The starting design was a 115-residue nanobody directed at a putative redox protein from Gammaproteobacteria, described as a regulator of disulfide bond formation.

Target: MSKDNANYDLDARNLRCPLPLLKTKMMLSSMKDREILKVVATDSGSYRDIPAFIKSSVHNLISVIFYEDTHEYEFLIEKKDIDNS

Starting nanobody: EVQLVESGGGLVQAGESLRLSCAASGSDDIILVMGWYRQPPGKQREGVAAINYLGRPSYAESVKGRFAISKANAKNTVYLQMNSLRPEDTAVYYCKVDMLFGDYWGQGTQVTVSS

Structure prediction before any mutation:
Amino acid sequence: MSKDNANYDLDARNLRCPLPLLKTKMMLSSMKDREILKVVATDSGSYRDIPAFIKSSVHNLISVIFYEDTHEYEFLIEKKDIDNS
Amino acid sequence: EVQLVESGGGLVQAGESLRLSCAASGSDDIILVMGWYRQPPGKQREGVAAINYLGRPSYAESVKGRFAISKANAKNTVYLQMNSLRPEDTAVYYCKVDMLFGDYWGQGTQVTVSS
């Protein structure tokens, strides 16, 4: 298991599509630049939907991990504001 | 269907000001972020400013102190006040509205700053 430095944890286990994605979007929209969000989901649709959303956004998808023993998908996402420096 | 109506662009001289507006209509979806991007001639589109549903603004470093973003929630409208304009601000400016169920782009408005 990796050690993470997430500022926020979103537990989306046992939620069905589209709820894990919607909660992820809500959380990211309120977060500050460079903050880290960890999302854990069990719905297999989230494995496709969340990475696709992040790719079409300014945010950075740090990692996606699938845990076979618990059947969980873990997403680590960095919030990016518009061109901060 | 969602429609974004942009206005306020034009031709100005360096040092002058312009105010852009973008009104969103045609949806009962929740607006999460409203913002502005620009595409300078021959360059990739870049972020300029955004404001989230809590009213927190963010700015590209190149426009901090010169540009101010604001919104009128009752009108679903975002504004960009552009002061102390420079020739390098010349670009097509695009409104972007991120909603809970979809993200939308305006058609763009030309801003040209002559020296």
């Amino acid at each position: 298991m990796s050690k993470d430095n997430a500022n926020y944890d979103l537990d989306a286990r046992n939620l069905r599509c589209p709820l894990p994605l919607l909660k992820t979007k809500m959380m990211l929209s309120s977060m500050k630049d460079r903050e880290i969000l960890k999302v854990v989901a069990t719905d297999s649709g989230s494995y496709r939907d969340i990475p696709a959303f992040i790719k079409s956004s300014v945010h950075n998808l740090i990692s996606v991990i699938f845990y076979e023993d618990t059947h969980e998908y873990e997403f680590l996402i960095e919030k990016k504001d518009i061109d901060n420096s | 269907e969602v429609q974004l109506v942009e206005s306020g662009g034009g031709l100005v001289q360096a040092g002058e000001s312009l105010r852009l507006s973008c009104a969103a209509s045609g949806s009962d979806d929740i607006i999460l972020v409203m913002g502005w991007y620009r595409q300078p001639p021959g360059k990739q589109r870049e972020g300029v400013a955004a404001i989230n549903y809590l009213g927190r603004p963010s700015y590209a470093e190149s426009v901090k102190g010169r540009f101010a973003i604001s919104k009128a929630n009752a009108k679903n409208t975002v504004y960009l006040q552009m002061n102390s304009l420079r020739p390098e601000d010349t670009a097509v400016y695009y409104c972007k509205v991120d909603m809970l169920f979809g993200d939308y782009w305006g058609q763009g408005t030309q801003v040209t700053v002559s020296s």

All structures and binding outcomes here came from computer prediction, not measurement. Numbering runs sequentially along each chain, without an antibody scheme.

The nanobody's three binding loops, CDR1 to CDR3, gathered around a target helix bearing Leu22, Lys25, Met26, Ser29 and Ser30. CDR3 gripped the Leu22 end, CDR1 covered the middle, and CDR2 met the serines and reached across to the target's Asp81. The framework's Tyr37 rested on target Ile82.

## Mutant 1

With p.Asp98Glu and p.Phe101Trp in CDR3, the nanobody ranked about level with the starting design. Neither acid at position 98 held a steady contact. The larger tryptophan ring kept phenylalanine's contact with target Leu22 and also reached Pro18, but the extra coverage brought no clear gain.

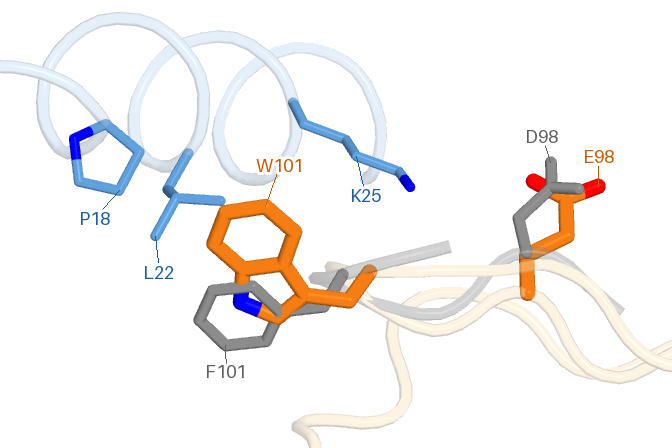
The edits p.Phe101Trp and p.Asp98Glu near target Pro18, Leu22 and Lys25, with old side chains gray, new ones orange and target residues blue. These views use one predicted model apiece and draw its polar contacts as dashes; the description keeps to bonds found in a majority of the models.

## Mutant 2

On its own, p.Asp98Glu left computed binding essentially unchanged. Glutamate carries the same charge one carbon farther out, yet it too found no lasting partner on the target.

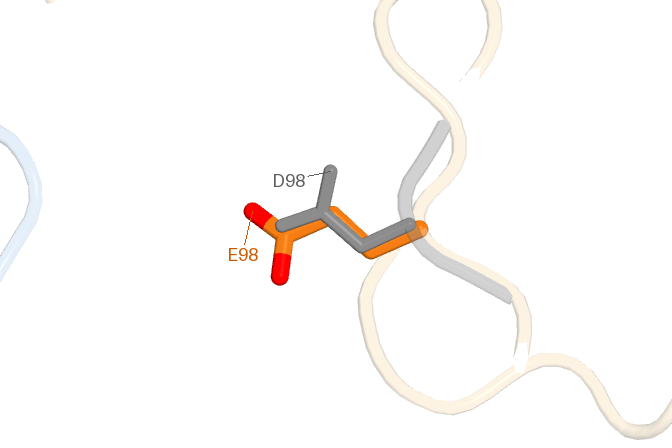
The edit p.Asp98Glu, with no target residue close enough to draw.

## Mutant 3

The CDR3 edit p.Leu100Val scored below the starting design. Leucine had lain against target Leu22 and Met26 while its backbone hydrogen-bonded to Lys25. The mutant could not be placed reliably; in this setting, the shorter valine may have covered that greasy patch less well.

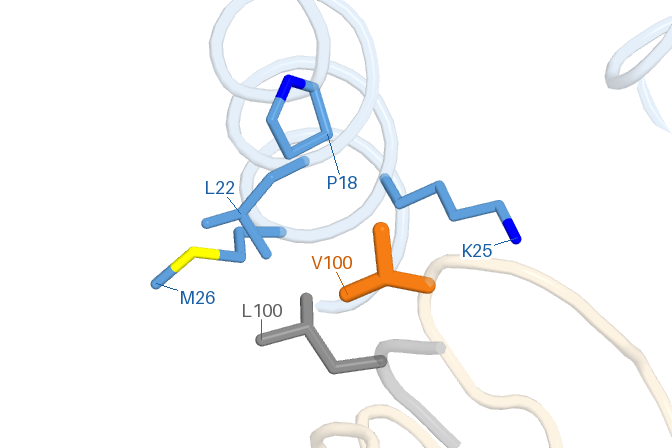
The edit p.Leu100Val beside target Pro18, Leu22, Lys25 and Met26.

## Mutant 4

Together, p.Leu32Asn and p.Val33Thr weakened the modelled interaction. These CDR1 residues had leaned on target Lys25 and Ser29, respectively, and the mutant's position became uncertain. Lysine's long carbon stem offers a nonpolar surface, so polar replacements plausibly fitted poorly, though neither edit can be singled out.

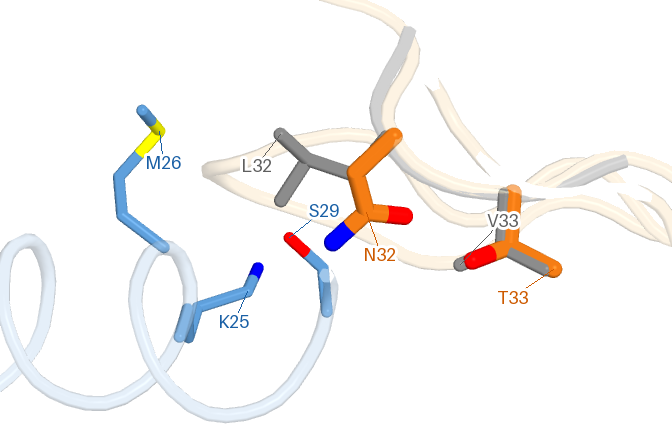
The edits p.Leu32Asn and p.Val33Thr, laid onto the earlier pose, near target Lys25, Met26 and Ser29.

## Mutant 5

Computed binding went down with p.Leu32His and p.Arg56Glu. Histidine replaced the leucine against target Lys25. In CDR2, Arg56 had formed a salt bridge with target Asp81, hydrogen-bonded to the Met31 backbone and touched Lys32. Reversing its charge could have repelled Asp81, but no trustworthy pose emerged to show this.

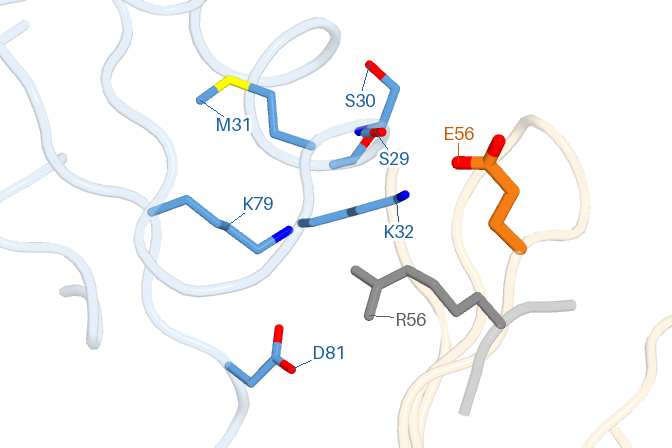
The edit p.Arg56Glu among target Met31, Lys32, Lys79 and Asp81.

## Mutant 6

The CDR2 edit p.Tyr53Leu was predicted to destabilize the complex. Tyrosine's ring had rested against target Ser29 and Ser30, whereas the leucine mutant had no dependable placement. A flat aromatic face may suit this helix better than a branched chain.

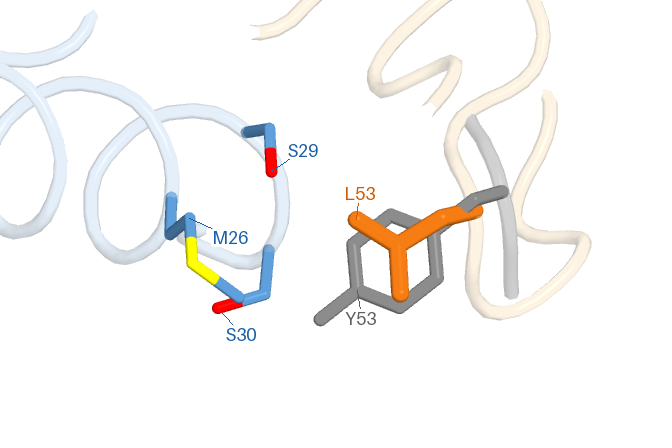
The edit p.Tyr53Leu beside target Met26, Ser29 and Ser30.

## Mutant 7

A mutant combining p.Leu32Arg, p.Leu54Pro, p.Tyr59Thr and p.Gly102Thr ranked lower than the starting design. Of the old residues, only Leu32 had made substantial contact. Arginine there would bring positive charge near target Lys25, and proline could distort CDR2, but the unresolved pose left the cause open.

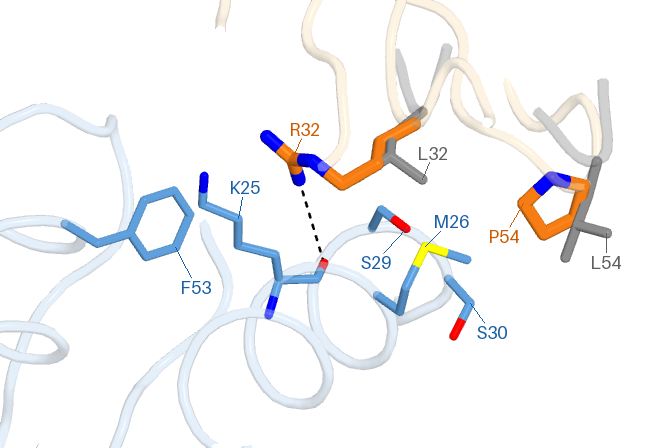
The edits p.Leu32Arg and p.Leu54Pro near target Lys25, Met26, Ser29, Ser30 and Phe53.

## Mutant 8

The CDR2 pair p.Arg56Ser and p.Tyr59Asp scored about the same as the starting design. Serine lost all of arginine's contacts, including the salt bridge to target Asp81, while position 59 still only grazed target Ile82 and Asp83. The bridge therefore appeared dispensable, perhaps because removing arginine also relieved repulsion from target Lys79.

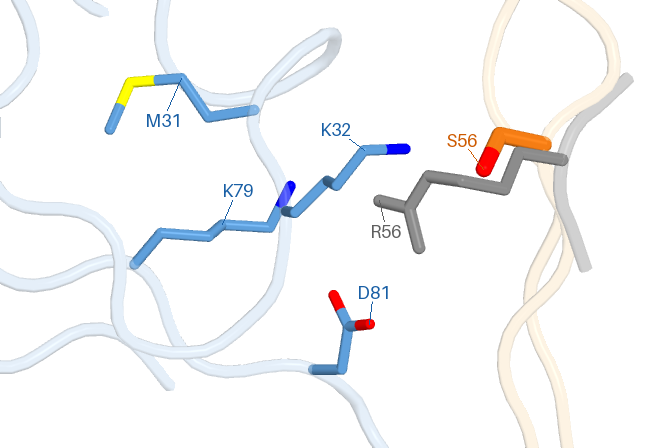
The edit p.Arg56Ser near target Met31, Lys32, Lys79 and Asp81.

## Mutant 9

The modelled interaction got weaker with p.Leu32Gly and p.Tyr59Asn, and the placement was unreliable. Glycine removed the side chain that had met target Lys25 and could also loosen CDR1. That seems the likelier cause, since Tyr59 had hardly engaged the target.

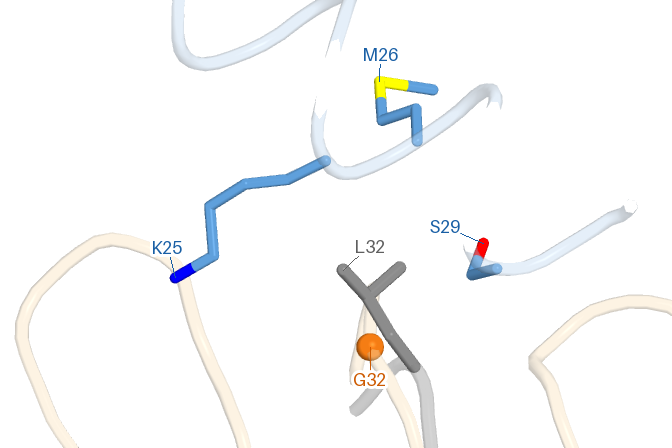
The edit p.Leu32Gly beside target Lys25, Met26 and Ser29.

## Mutant 10

Combining p.Ser58Asp, p.Asp98Glu, p.Leu100Val and p.Phe101Trp raised computed binding, making this the best design so far. Trp101 moved off target Leu22 onto Cys17, Pro18 and Leu21, a nonpolar patch suited to its broad ring. Val100 gave up target Met26 but kept Leu22 and the backbone bond to Lys25, and Glu98 now met target Phe53. Ser58 had touched target Asp81; Asp58 hydrogen-bonded to the target's Ile82 backbone despite Asp81's like charge.

Unedited residues shifted too: Leu32 gained target Leu22, Asn52 bonded to target Ser30, and Tyr53 left target Ser29 and lay against Met26. The CDR3 edits had been neutral or unfavorable earlier, so they may have depended on one another or on Asp58. All four edits were carried forward.

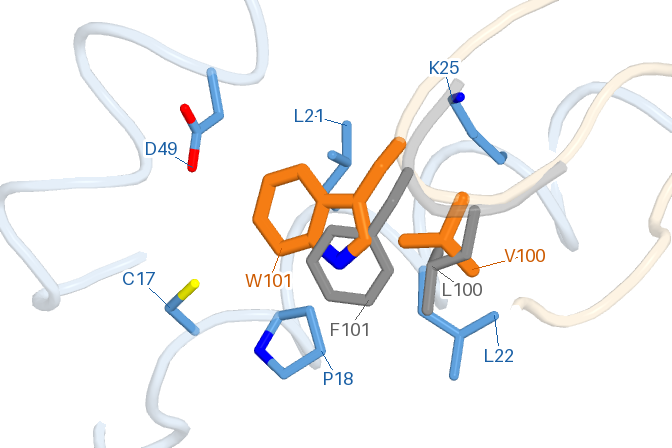
The edits p.Leu100Val and p.Phe101Trp near target Cys17, Pro18, Leu21, Leu22 and Lys25, with the old binder laid onto the new pose.

## Mutant 11

With p.Tyr53Lys, the nanobody scored below mutant 10 and lacked a credible pose. Tyrosine had been covering target Met26. Methionine pairs well with aromatic rings, and a flexible, charged lysine was probably a poor substitute.

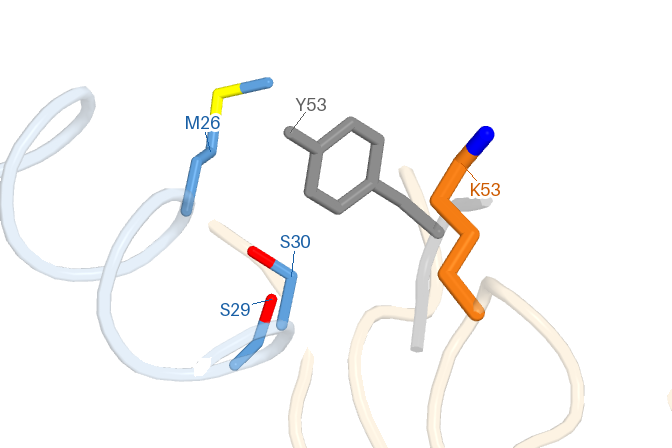
The edit p.Tyr53Lys beside target Met26, Ser29 and Ser30.

## Mutant 12

The CDR2 edits p.Ala50Ser and p.Tyr59Asn were predicted to stabilize the complex relative to mutant 10. Both positions only brushed target Ile82 before and after, so the contacts did not explain the gain. Both edits were kept in the best design so far.

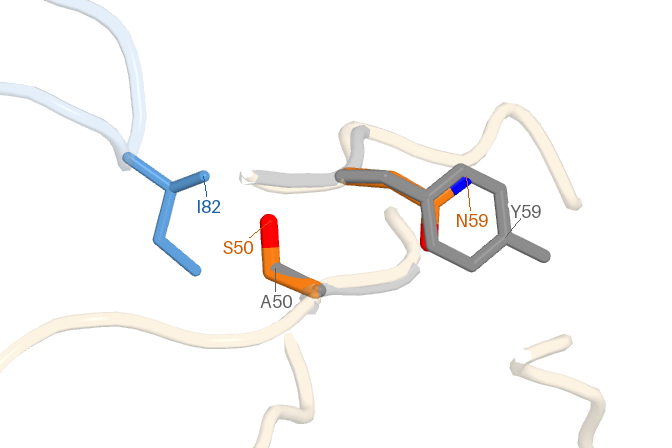
The edits p.Tyr59Asn and p.Ala50Ser near target Ile82.

## Mutant 13

Introducing p.Leu32Ala, p.Asn52Tyr, p.Glu98Tyr and p.Met99Glu sent computed binding far below that of mutant 12. Alanine shortened the side chain against target Leu22 and Lys25, and tyrosine replaced the amide bonded to target Ser29 and Ser30. The CDR3 edits altered residues meeting target Phe53 and Lys25. With the pose in doubt, any of these could have contributed.

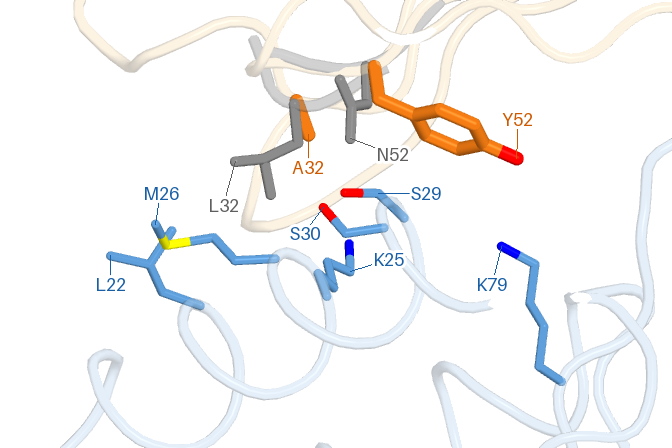
The edits p.Asn52Tyr and p.Leu32Ala, laid onto the earlier pose, near target Leu22, Lys25, Ser29 and Ser30.

## Mutant 14

The set p.Leu32Trp, p.Asp58Tyr, p.Met99Leu and p.Gly102Asp ranked far lower than mutant 12 and yielded no convincing placement. Tryptophan may have crowded target Leu22 and Lys25, while tyrosine displaced the aspartate bonded to target Ile82. Met99 had bound target Lys25 through its backbone and Gly102 had scarcely reached it. The individual effects could not be separated.

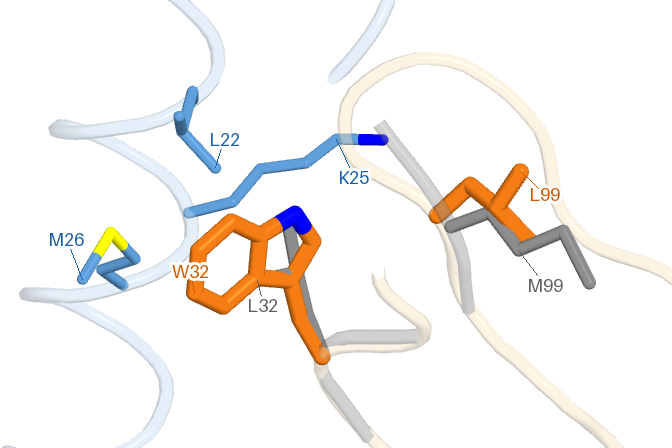
The edits p.Leu32Trp and p.Met99Leu, laid onto the earlier pose, near target Leu22, Lys25 and Met26.

## Mutant 15

The single edit p.Leu32Ile made the modelled interaction much stronger than in mutant 12, and was carried forward as the best design so far. Isoleucine touched the same target residues, Leu22 and Lys25, while the framework's Tyr37 lost target Ile82. These contacts did not account for the gain. Isoleucine matches leucine in size and greasiness but branches nearer the backbone, which may have improved the fit or steadied CDR1.

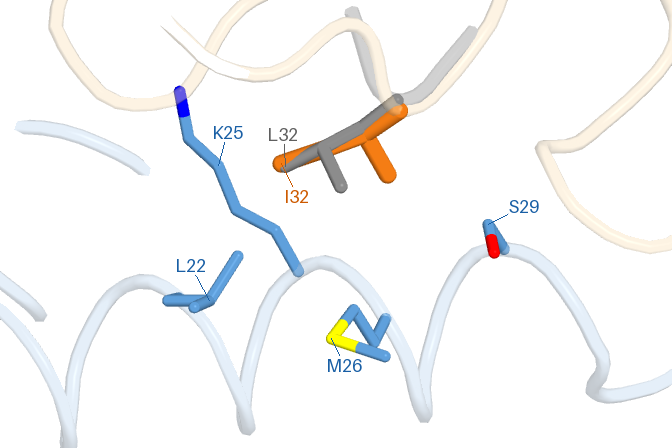
The edit p.Leu32Ile beside target Leu22, Lys25, Met26 and Ser29.

## Mutant 16

Computed binding fell steeply from mutant 15 with p.Tyr53Ile and p.Glu98Asp, and the pose became uncertain. The ring over target Met26 was gone again, and the shorter aspartate may not have reached target Lys25 and Phe53 as glutamate had. Either loss could have mattered.

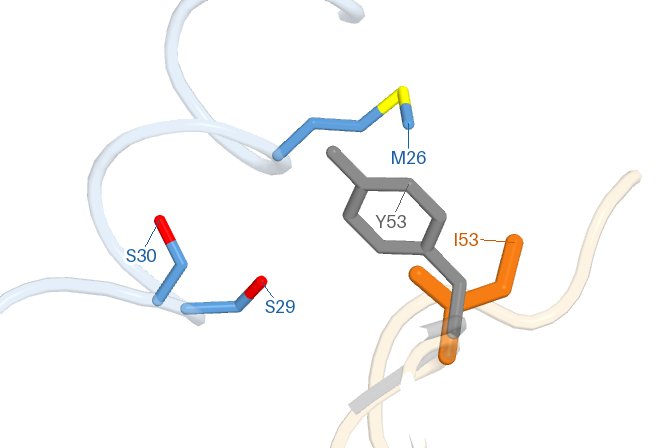
The edit p.Tyr53Ile beside target Met26, Ser29 and Ser30.

## Mutant 17

The edit p.Asn52Lys scored far below mutant 15 and left no reliable pose. Asparagine had hydrogen-bonded to target Ser29, including its backbone, and to Ser30. Its compact amide can both donate and accept hydrogen bonds; the longer, charged lysine only donates and probably could not reproduce that arrangement.

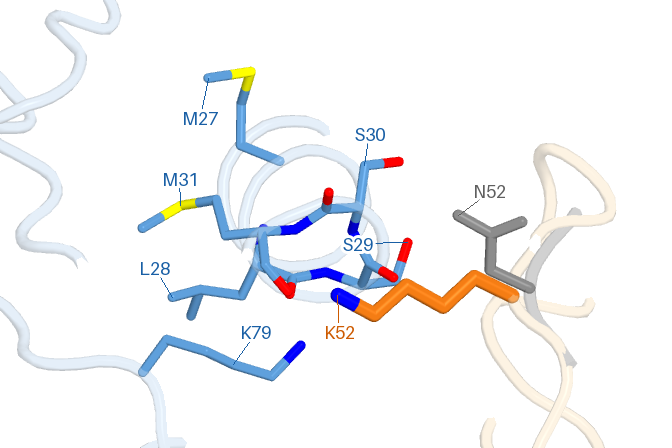
The edit p.Asn52Lys, laid onto the earlier pose, near target Ser29, Ser30, Met31 and Lys79.

## What the target wants

Mutant 15 was the best design overall, ranking far higher than the start with a confidently predicted interface. It carried p.Leu32Ile, p.Ala50Ser, p.Ser58Asp, p.Tyr59Asn, p.Asp98Glu, p.Leu100Val and p.Phe101Trp.

Final nanobody: EVQLVESGGGLVQAGESLRLSCAASGSDDIIIVMGWYRQPPGKQREGVASINYLGRPDNAESVKGRFAISKANAKNTVYLQMNSLRPEDTAVYYCKVEMVWGDYWGQGTQVTVSS

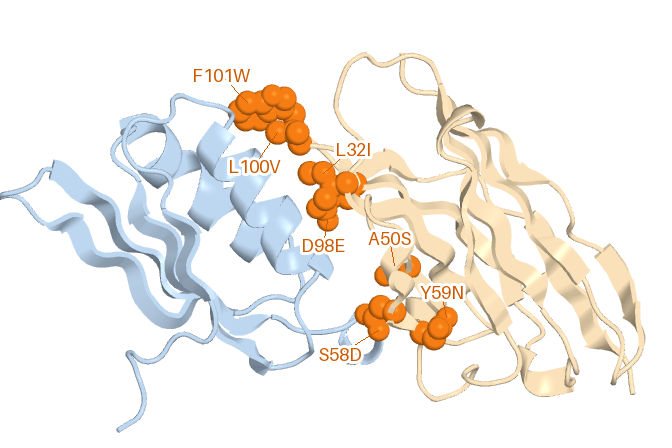
The final complex, with the target pale blue, the binder pale orange and side chains that differ from the start as orange spheres.

The predictions favored nonpolar cover for the target's helix, with hydrogen bonds around it. Binder position 32 did best with isoleucine against target Leu22 and Lys25. Position 52 favored asparagine's small amide at target Ser29 and Ser30, and position 53 tyrosine's ring over target Met26.

In CDR3, Trp101 covered target Cys17, Pro18 and Leu21, Glu98 met target Lys25 and Phe53, and the backbones of Met99 and Val100 held target Lys25. These edits were favored as a package with Asp58, which bonded to target Ile82; valine alone ranked lower. Ser50 and Asn59 helped as a pair, whereas Arg56's original salt bridge seemed optional.

The predictions argued against lysine at binder position 52 and nonaromatic residues at 53. Polar, charged, tiny or bulky residues at 32 also look best avoided, although each was tried only alongside other edits.